Substitutions in a minibinder against Cse2/CasB

The target was the type I-E CRISPR-associated protein Cse2/CasB from Methylococcales.

Target sequence: MSKPQDDYLKLIARYEQLDNGQKAMLRRASSPDDMMGIAAFYQLISATCFQLKQYEKQAAQLVYFLPWIEQRVKGKPLGRTLHEHGISEKRLFLVVRRESPDDLIQLRRIVQQIKPVAYADWSELGNLLFYWGKKNKHQLMRDFYLSSSSQTQEVIED

Starting minibinder: SPVDEREVVRIIMRYFTPRVLEMYHALRRAHASGDERRVLRARLAILEEIERRNPTPRVRRAIRNVRAALAA

Computed backbone of the complex, before any changes:
């Protein structure tokens, strides 16, 4: 069975191959848990490691965002994208200060604001959402306030 | 680049196969290099692989656009 990082792009591809009605059903979810009541969710995760029962919560978290974030090869960390699109610190703190699932509900509302649509490289974004928790909330904050070059500035040169 | 990256990625995800995934990793590496022509060549290779089984007007148009960018 493949590992999560090996299947994020496959999951995106399977989503893009759903019909419009199935995509619409996934968009209607009000929380990650709502996915367990949507047949299209199970069709989407089949043939990926995300179909495993032990990953059902994480799969729901991924799919909760999937209709709202388009795949890009040169995606930036989500926190950087939020900063560059003018998302306020106050809105970001609603995510950080809340517990699951309210933290993710607030984050998706923020993502839905991004015009014309949010973009990310799901090869990287997938891990943020799959391993969602305090560490990844802090990483989201770091990415919001610090540029990628600022975070790597201290790399030791040979 | 005049090539529409959104359209190329949509085509890749629409016609996704294990072979296309391997080639997508090469595209990711090309982007990391910062070499724009290497990116265009990687896009073309994937689109040509997709065209082999899916010779649609959409795929052919994307190929023409990448080839035009390479010729410039």
């Amino acid at each position: 069975m493949s590992k999560p990082q090996d299947d994020y792009l496959k999951l995106i591809a399977r989503y893009e191959q759903l019909d419009n009605g199935q995509k619409a059903m996934l968009r209607r979810a009000s929380s990650p848990d709502d996915m367990m009541g949507i047949a299209a969710f199970y069709q989407l995760i089949s043939a990926t490691c995300f179909q495993l029962k032990q990953y059902e919560k994480q799969a729901a978290q991924l799919v909760y965002f999937l209709p709202w974030i388009e795949q890009r090869v040169k995606g930036k960390p989500l926190g950087r994208t939020l900063h560059e699109h003018g998302i306020s610190e106050k809105r970001l703190f609603l995510v950080v200060r809340r517990e699951s699932p309210d933290d993710l509900i607030q984050l998706r509302r923020i993502v839905q604001q991004i015009k014309p649509v949010a973009y990310a490289d799901w090869s990287e974004l997938g891990n943020l959402l799959f391993y969602w928790g305090k560490k990844n909330k802090h990483q989201l904050m770091r990415d919001f306030y610090l540029s990628s070059s600022s975070q790597t500035q201290e790399v030791i040169e040979d | 680049s005049p090539v529409d990256e959104r359209e190329v990625v949509r085509i890749i995800m629409r016609y996704f196969t294990p072979r296309v995934l391997e080639m997508y990793h090469a595209l990711r590496r090309a982007h990391a290099s910062g070499d724009e022509r290497r990116v265009l060549r990687a896009r073309l290779a994937i689109l040509e692989e997709i065209e082999r089984r899916n010779p649609t007007p959409r795929v052919r148009r994307a190929i023409r656009n990448v080839r035009a960018a390479l010729a410039a």

Every structure and effect on binding here was computed, so each is presumably a sensible estimate, but none was measured.

The first mutant changed the binder from L to A at position 27, and the result was a large predicted loss. In the second helix, L27 had rested against the target's V73, and with alanine no reliable binding pose emerged. Perhaps the starting interface could not spare that hydrophobic contact. The starting design remained the parent, the one on which new mutants were built.

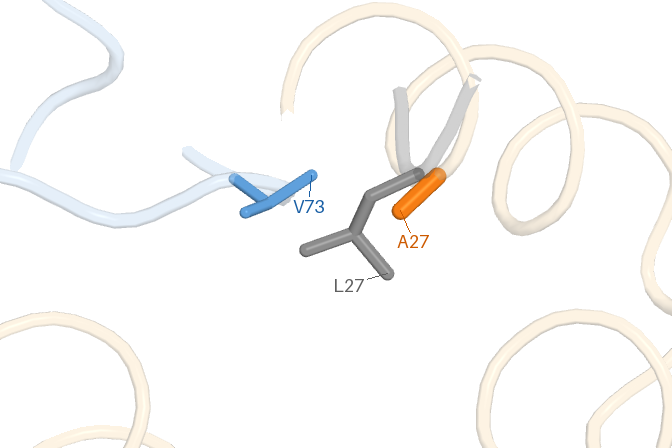
L to A at position 27 near target V73, laid onto the parent's pose, with the old side chain gray, the new one orange and the target blue. Each close-up shows one of several predicted models, with close polar atoms joined by dashes; only those that persist from model to model count as bonds in the text.

Next came V to S at position 9, M to F at position 13 and F to W at position 16, which together ranked better. In the first helix, S9 traded packing against target Q71 for a hydrogen bond to its backbone. F13 kept methionine's contacts with target I12, A13, E16 and Q17, and also reached L9 and Q71. In the binder's loop, W16 held on to target L9 and A13 but lost K10. The broad ring of F13 plausibly covered this partly hydrophobic patch better, though the credit could not be divided. All three were carried forward.

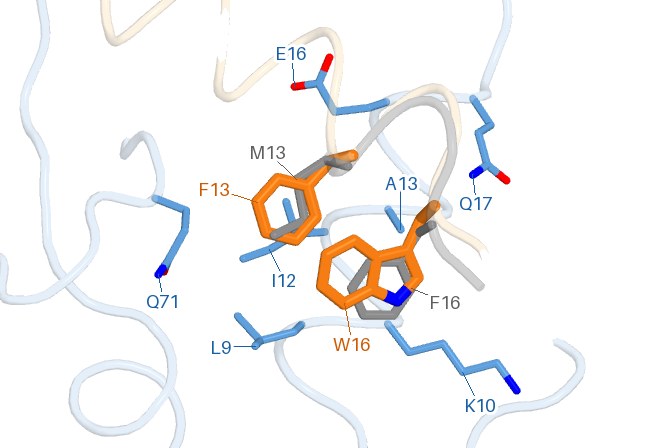
M to F at position 13 and F to W at position 16, with target L9, I12, A13, E16 and Q71.

Combining R to K at position 10, Y to F at position 24 and A to G at position 32 was predicted to be very damaging. The mutant could not be placed with confidence. In the parent, R10 had formed a salt bridge with target E70, and Y24 a hydrogen bond with target Q71. Phenylalanine lacks the hydroxyl for that bond, lysine has a shorter reach, and glycine can loosen a helix, so any of them might have contributed.

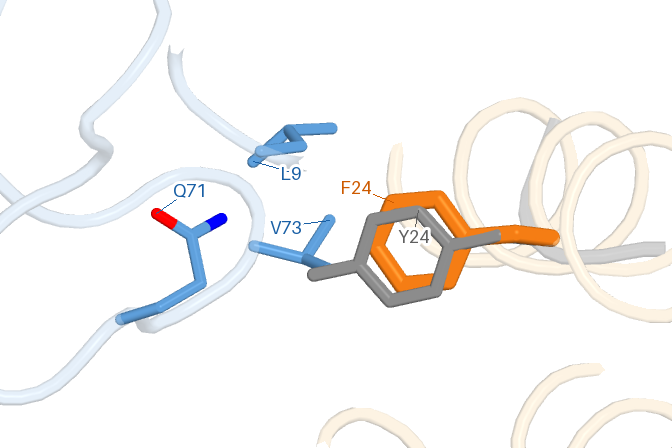
Y to F at position 24, overlaid on the parent's pose, with target L9, Q71 and V73.

A mutant with L to M at position 27, R to F at position 28 and H to Y at position 31 ranked far worse and gave no convincing complex. This face of the second helix had met target V73 and K74, with binder R28 also making a salt bridge to target D121 and a hydrogen bond to S123. Phenylalanine could supply neither polar link, one possible cause among several.

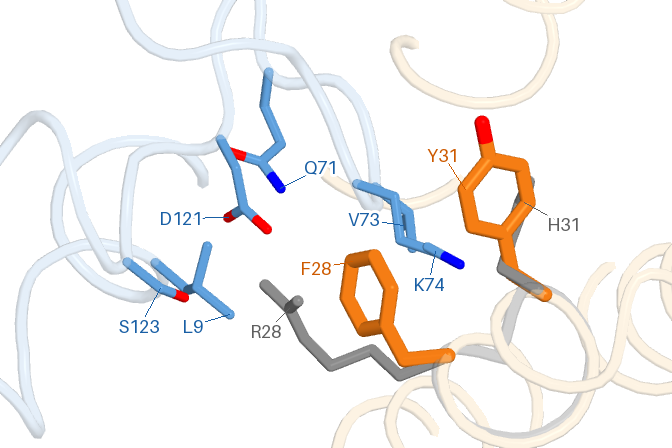
R to F at position 28 and H to Y at position 31, in the parent's pose, with target V73, K74, D121 and S123.

The single substitution R to H at position 6 was expected to help. Arginine, in the first helix, had paired with target E70 and touched V117. Histidine gave up the salt bridge but packed against target E70, V117 and Y119 and hydrogen-bonded to R72, while binder E5 gained a salt bridge to that same arginine. The compact ring may have nestled better against these loops. This mutant became the parent.

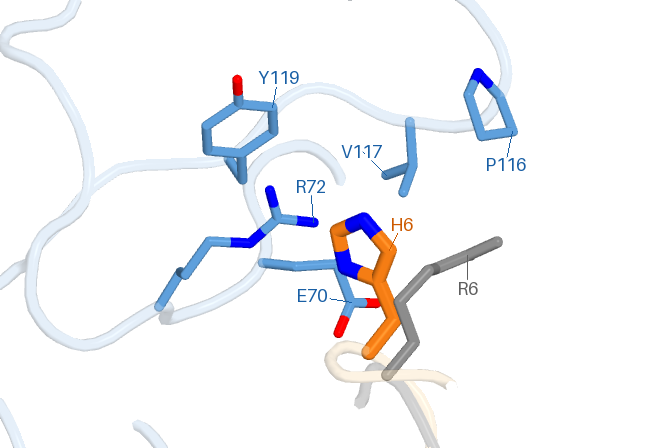
R to H at position 6, with target E70, R72, V117 and Y119.

Changing F to A at position 13 brought a large predicted loss and left no dependable pose. The ring had spanned target L9, I12, A13, E16 and Q71, a surface that a methyl group presumably could not cover. Made alone, this substitution pointed to F13 as an anchor.

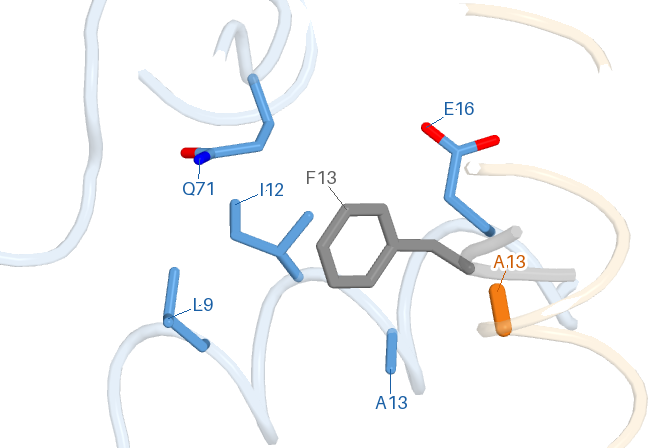
F to A at position 13, with target L9, I12, A13, E16 and Q71.

Together, F to L at position 13, R to N at position 14 and R to V at position 28 were expected to hurt badly. Again the binder's placement was uncertain. Leucine offered less surface than F13, and valine could not replace the salt bridge from R28 to target D121. Binder R14 had hydrogen-bonded to the backbone of target E16, although it also sat near the like-charged K23. The blame could not be apportioned.

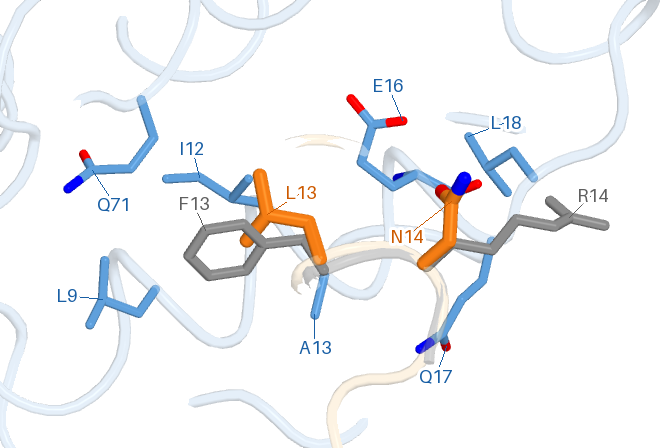
F to L at position 13 and R to N at position 14, set on the parent's pose, with target I12, A13, E16 and Q17.

The combination of E to K at position 5, R to Y at position 14 and Y to F at position 24 also ranked far worse, with no trustworthy pose. Lysine put a positive charge where E5 had paired with target R72, and position 14 again lost its arginine. Removing the hydroxyl of binder Y24 had now accompanied two large predicted losses, which was suggestive but not proof.

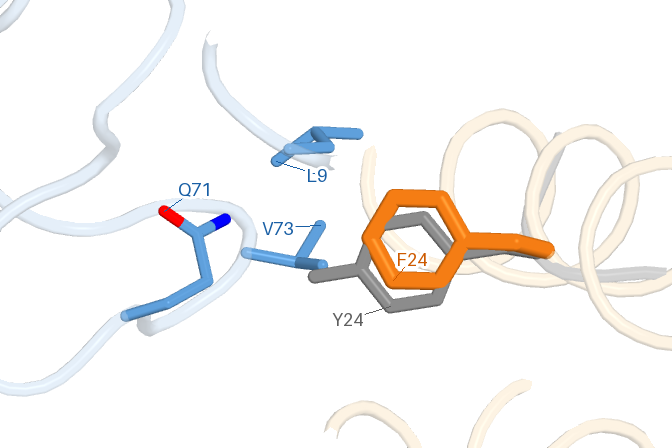
Y to F at position 24, superimposed on the parent's pose, beside target L9, Q71 and V73.

With S to P at position 9 and R to H at position 10, the predicted loss was again large, and no clear binding mode appeared. Proline would remove the serine's hydrogen bond to target Q71 and probably distort the first helix. Histidine, short and mostly neutral, was unlikely to keep the salt bridge to target E70.

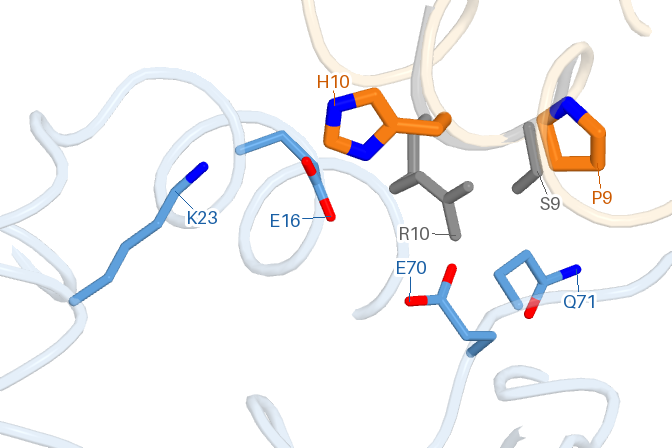
S to P at position 9 and R to H at position 10, laid onto the parent's pose, with target E16, E70 and Q71.

The pair R to E at position 43 and A to R at position 68 was predicted to be advantageous. These positions, in the third and fourth helices, had no steady contact with the target before or after. Elsewhere, binder L21 gained packing against target D6, while binder E5 lost its salt bridge to target R72 and H6 its packing on target E70. The contacts did not explain the gain. Both substitutions joined the parent.

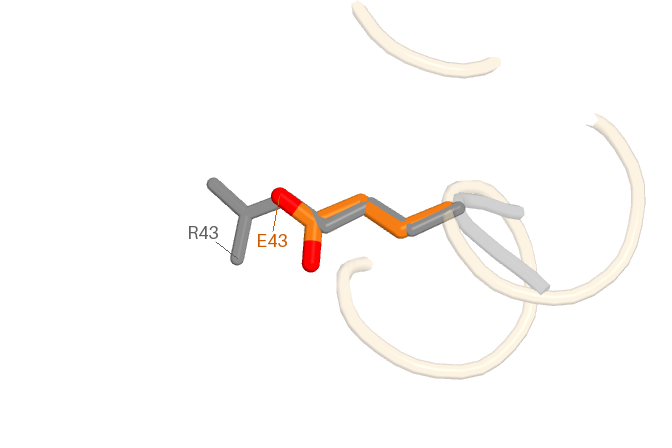
R to E at position 43, with no target residue near enough to draw.

A mutant carrying F to M at position 13 and L to F at position 27 ranked worse. Methionine still touched target I12, A13, E16 and Q71, but lost L9 and the backbone hydrogen bond to Q17. The larger F27 met only target V73, as leucine had. This fitted a preference for a ring at position 13 without isolating it.

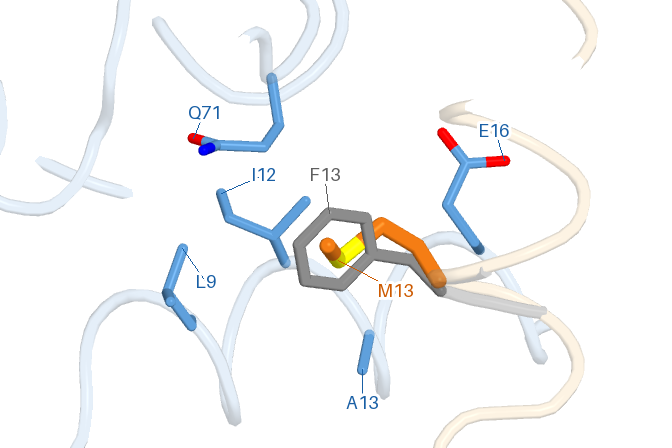
F to M at position 13, with target L9, I12, A13, E16 and Q71.

On its own, R to Q at position 28 was predicted to be tolerated, ranking about level with the parent. Glutamine kept the packing against target V73 but dropped the salt bridge to D121, so that charge pair seemed dispensable here. The parent kept its arginine.

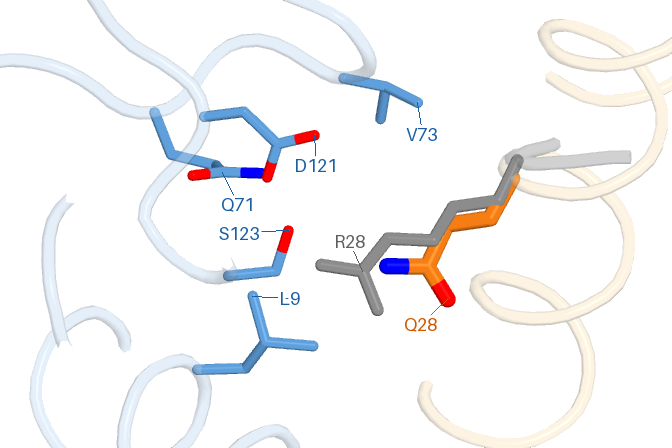
R to Q at position 28, with target V73, D121 and S123.

Switching R to W at position 38 left the ranking essentially unchanged. Neither side chain at this third-helix site made lasting contact with the target, which probably accounted for the indifference. The substitution was not kept.

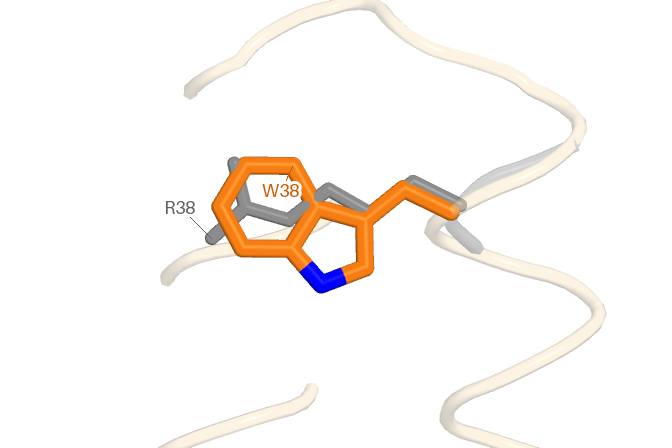
R to W at position 38, with no target residue within drawing range.

The substitution R to L at position 10 was expected to hurt. Arginine had packed and paired with target E70, whereas leucine only grazed E16, and binder H6 shifted from target V117 and Y119 toward E70. A positive side chain apparently suited the space between these glutamates better than a hydrophobic one.

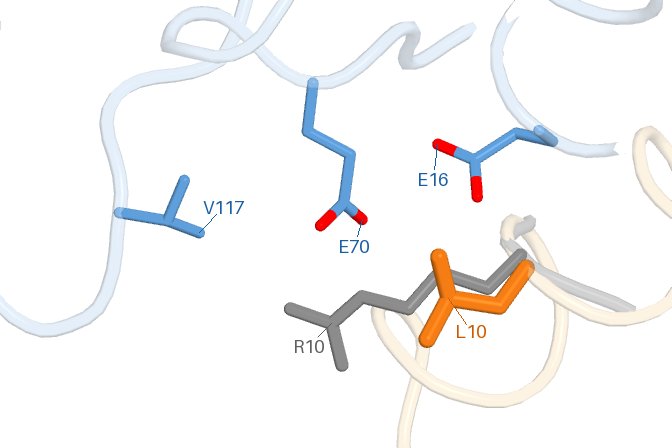
R to L at position 10, with target E16, E70 and V117.

Making E to K at position 5, Y to W at position 24 and A to L at position 32 was predicted to be severely damaging, with no credible pose. Lysine might have been repelled by target R72, and tryptophan might not have fitted tyrosine's place among target L9, Q71 and V73. Leucine added bulk where alanine had just brushed target K74.

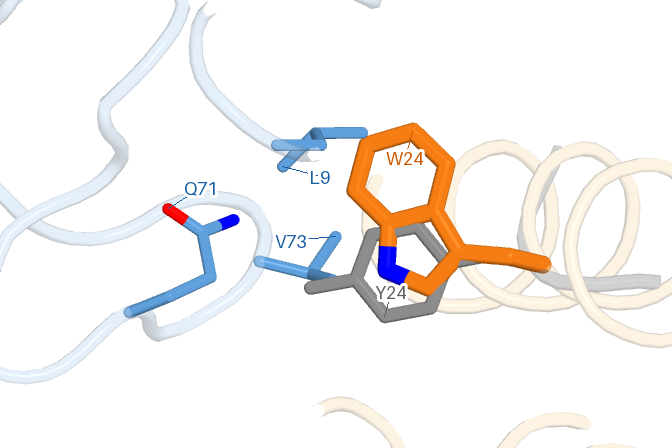
Y to W at position 24, overlaid on the parent's pose, with target L9, Q71 and V73.

Then L to A at position 27 was tried on the current parent, and this time it was a predicted gain. Alanine still packed against target V73. In the first helix, H6 and S9 gained packing on target E70, H6 left target Y119, and R10 moved its salt bridge from target E70 to E16. The substitutions kept since the first attempt may have held the binder well enough for a smaller side chain to let it resettle. This one was kept too.

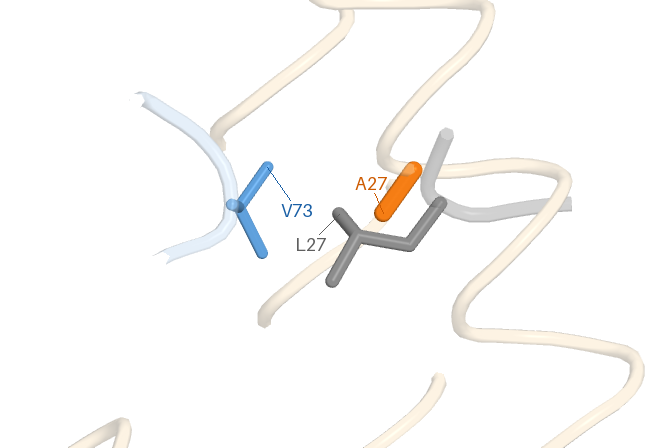
L to A at position 27, with target V73.

That mutant was the best overall, ranking far better than the start, with a confidently predicted interface. It carried H6, S9, F13, W16, A27, E43 and R68.

Final sequence: SPVDEHEVSRIIFRYWTPRVLEMYHAARRAHASGDERRVLRAELAILEEIERRNPTPRVRRAIRNVRRALAA

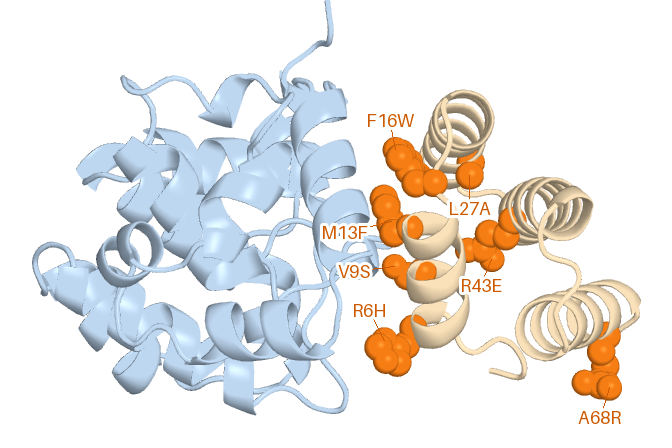
The final complex, with the target pale blue, the binder pale orange and side chains that differ from the start as orange spheres.

For this target, the predictions favored an aromatic anchor, binder F13, on the helical patch around target L9, I12 and A13, with binder W16 alongside. Near target E70 and Q71 they favored the binder's compact, polar H6 and S9, plus a positive R10 to pair with target E16 or E70. On the second helix they favored Y24, able to pack and to hydrogen-bond with target Q71, and binder A27, R28 and H31 around target V73, although position 28 did not need its charge. They argued against shrinking F13 or making position 10 hydrophobic and, from combined substitutions only, against replacing Y24, a lysine at position 5, or proline and glycine in the contacting helices. The preferred size at position 27 depended on the rest of the binder, so a substitution predicted to hurt one parent could still help another.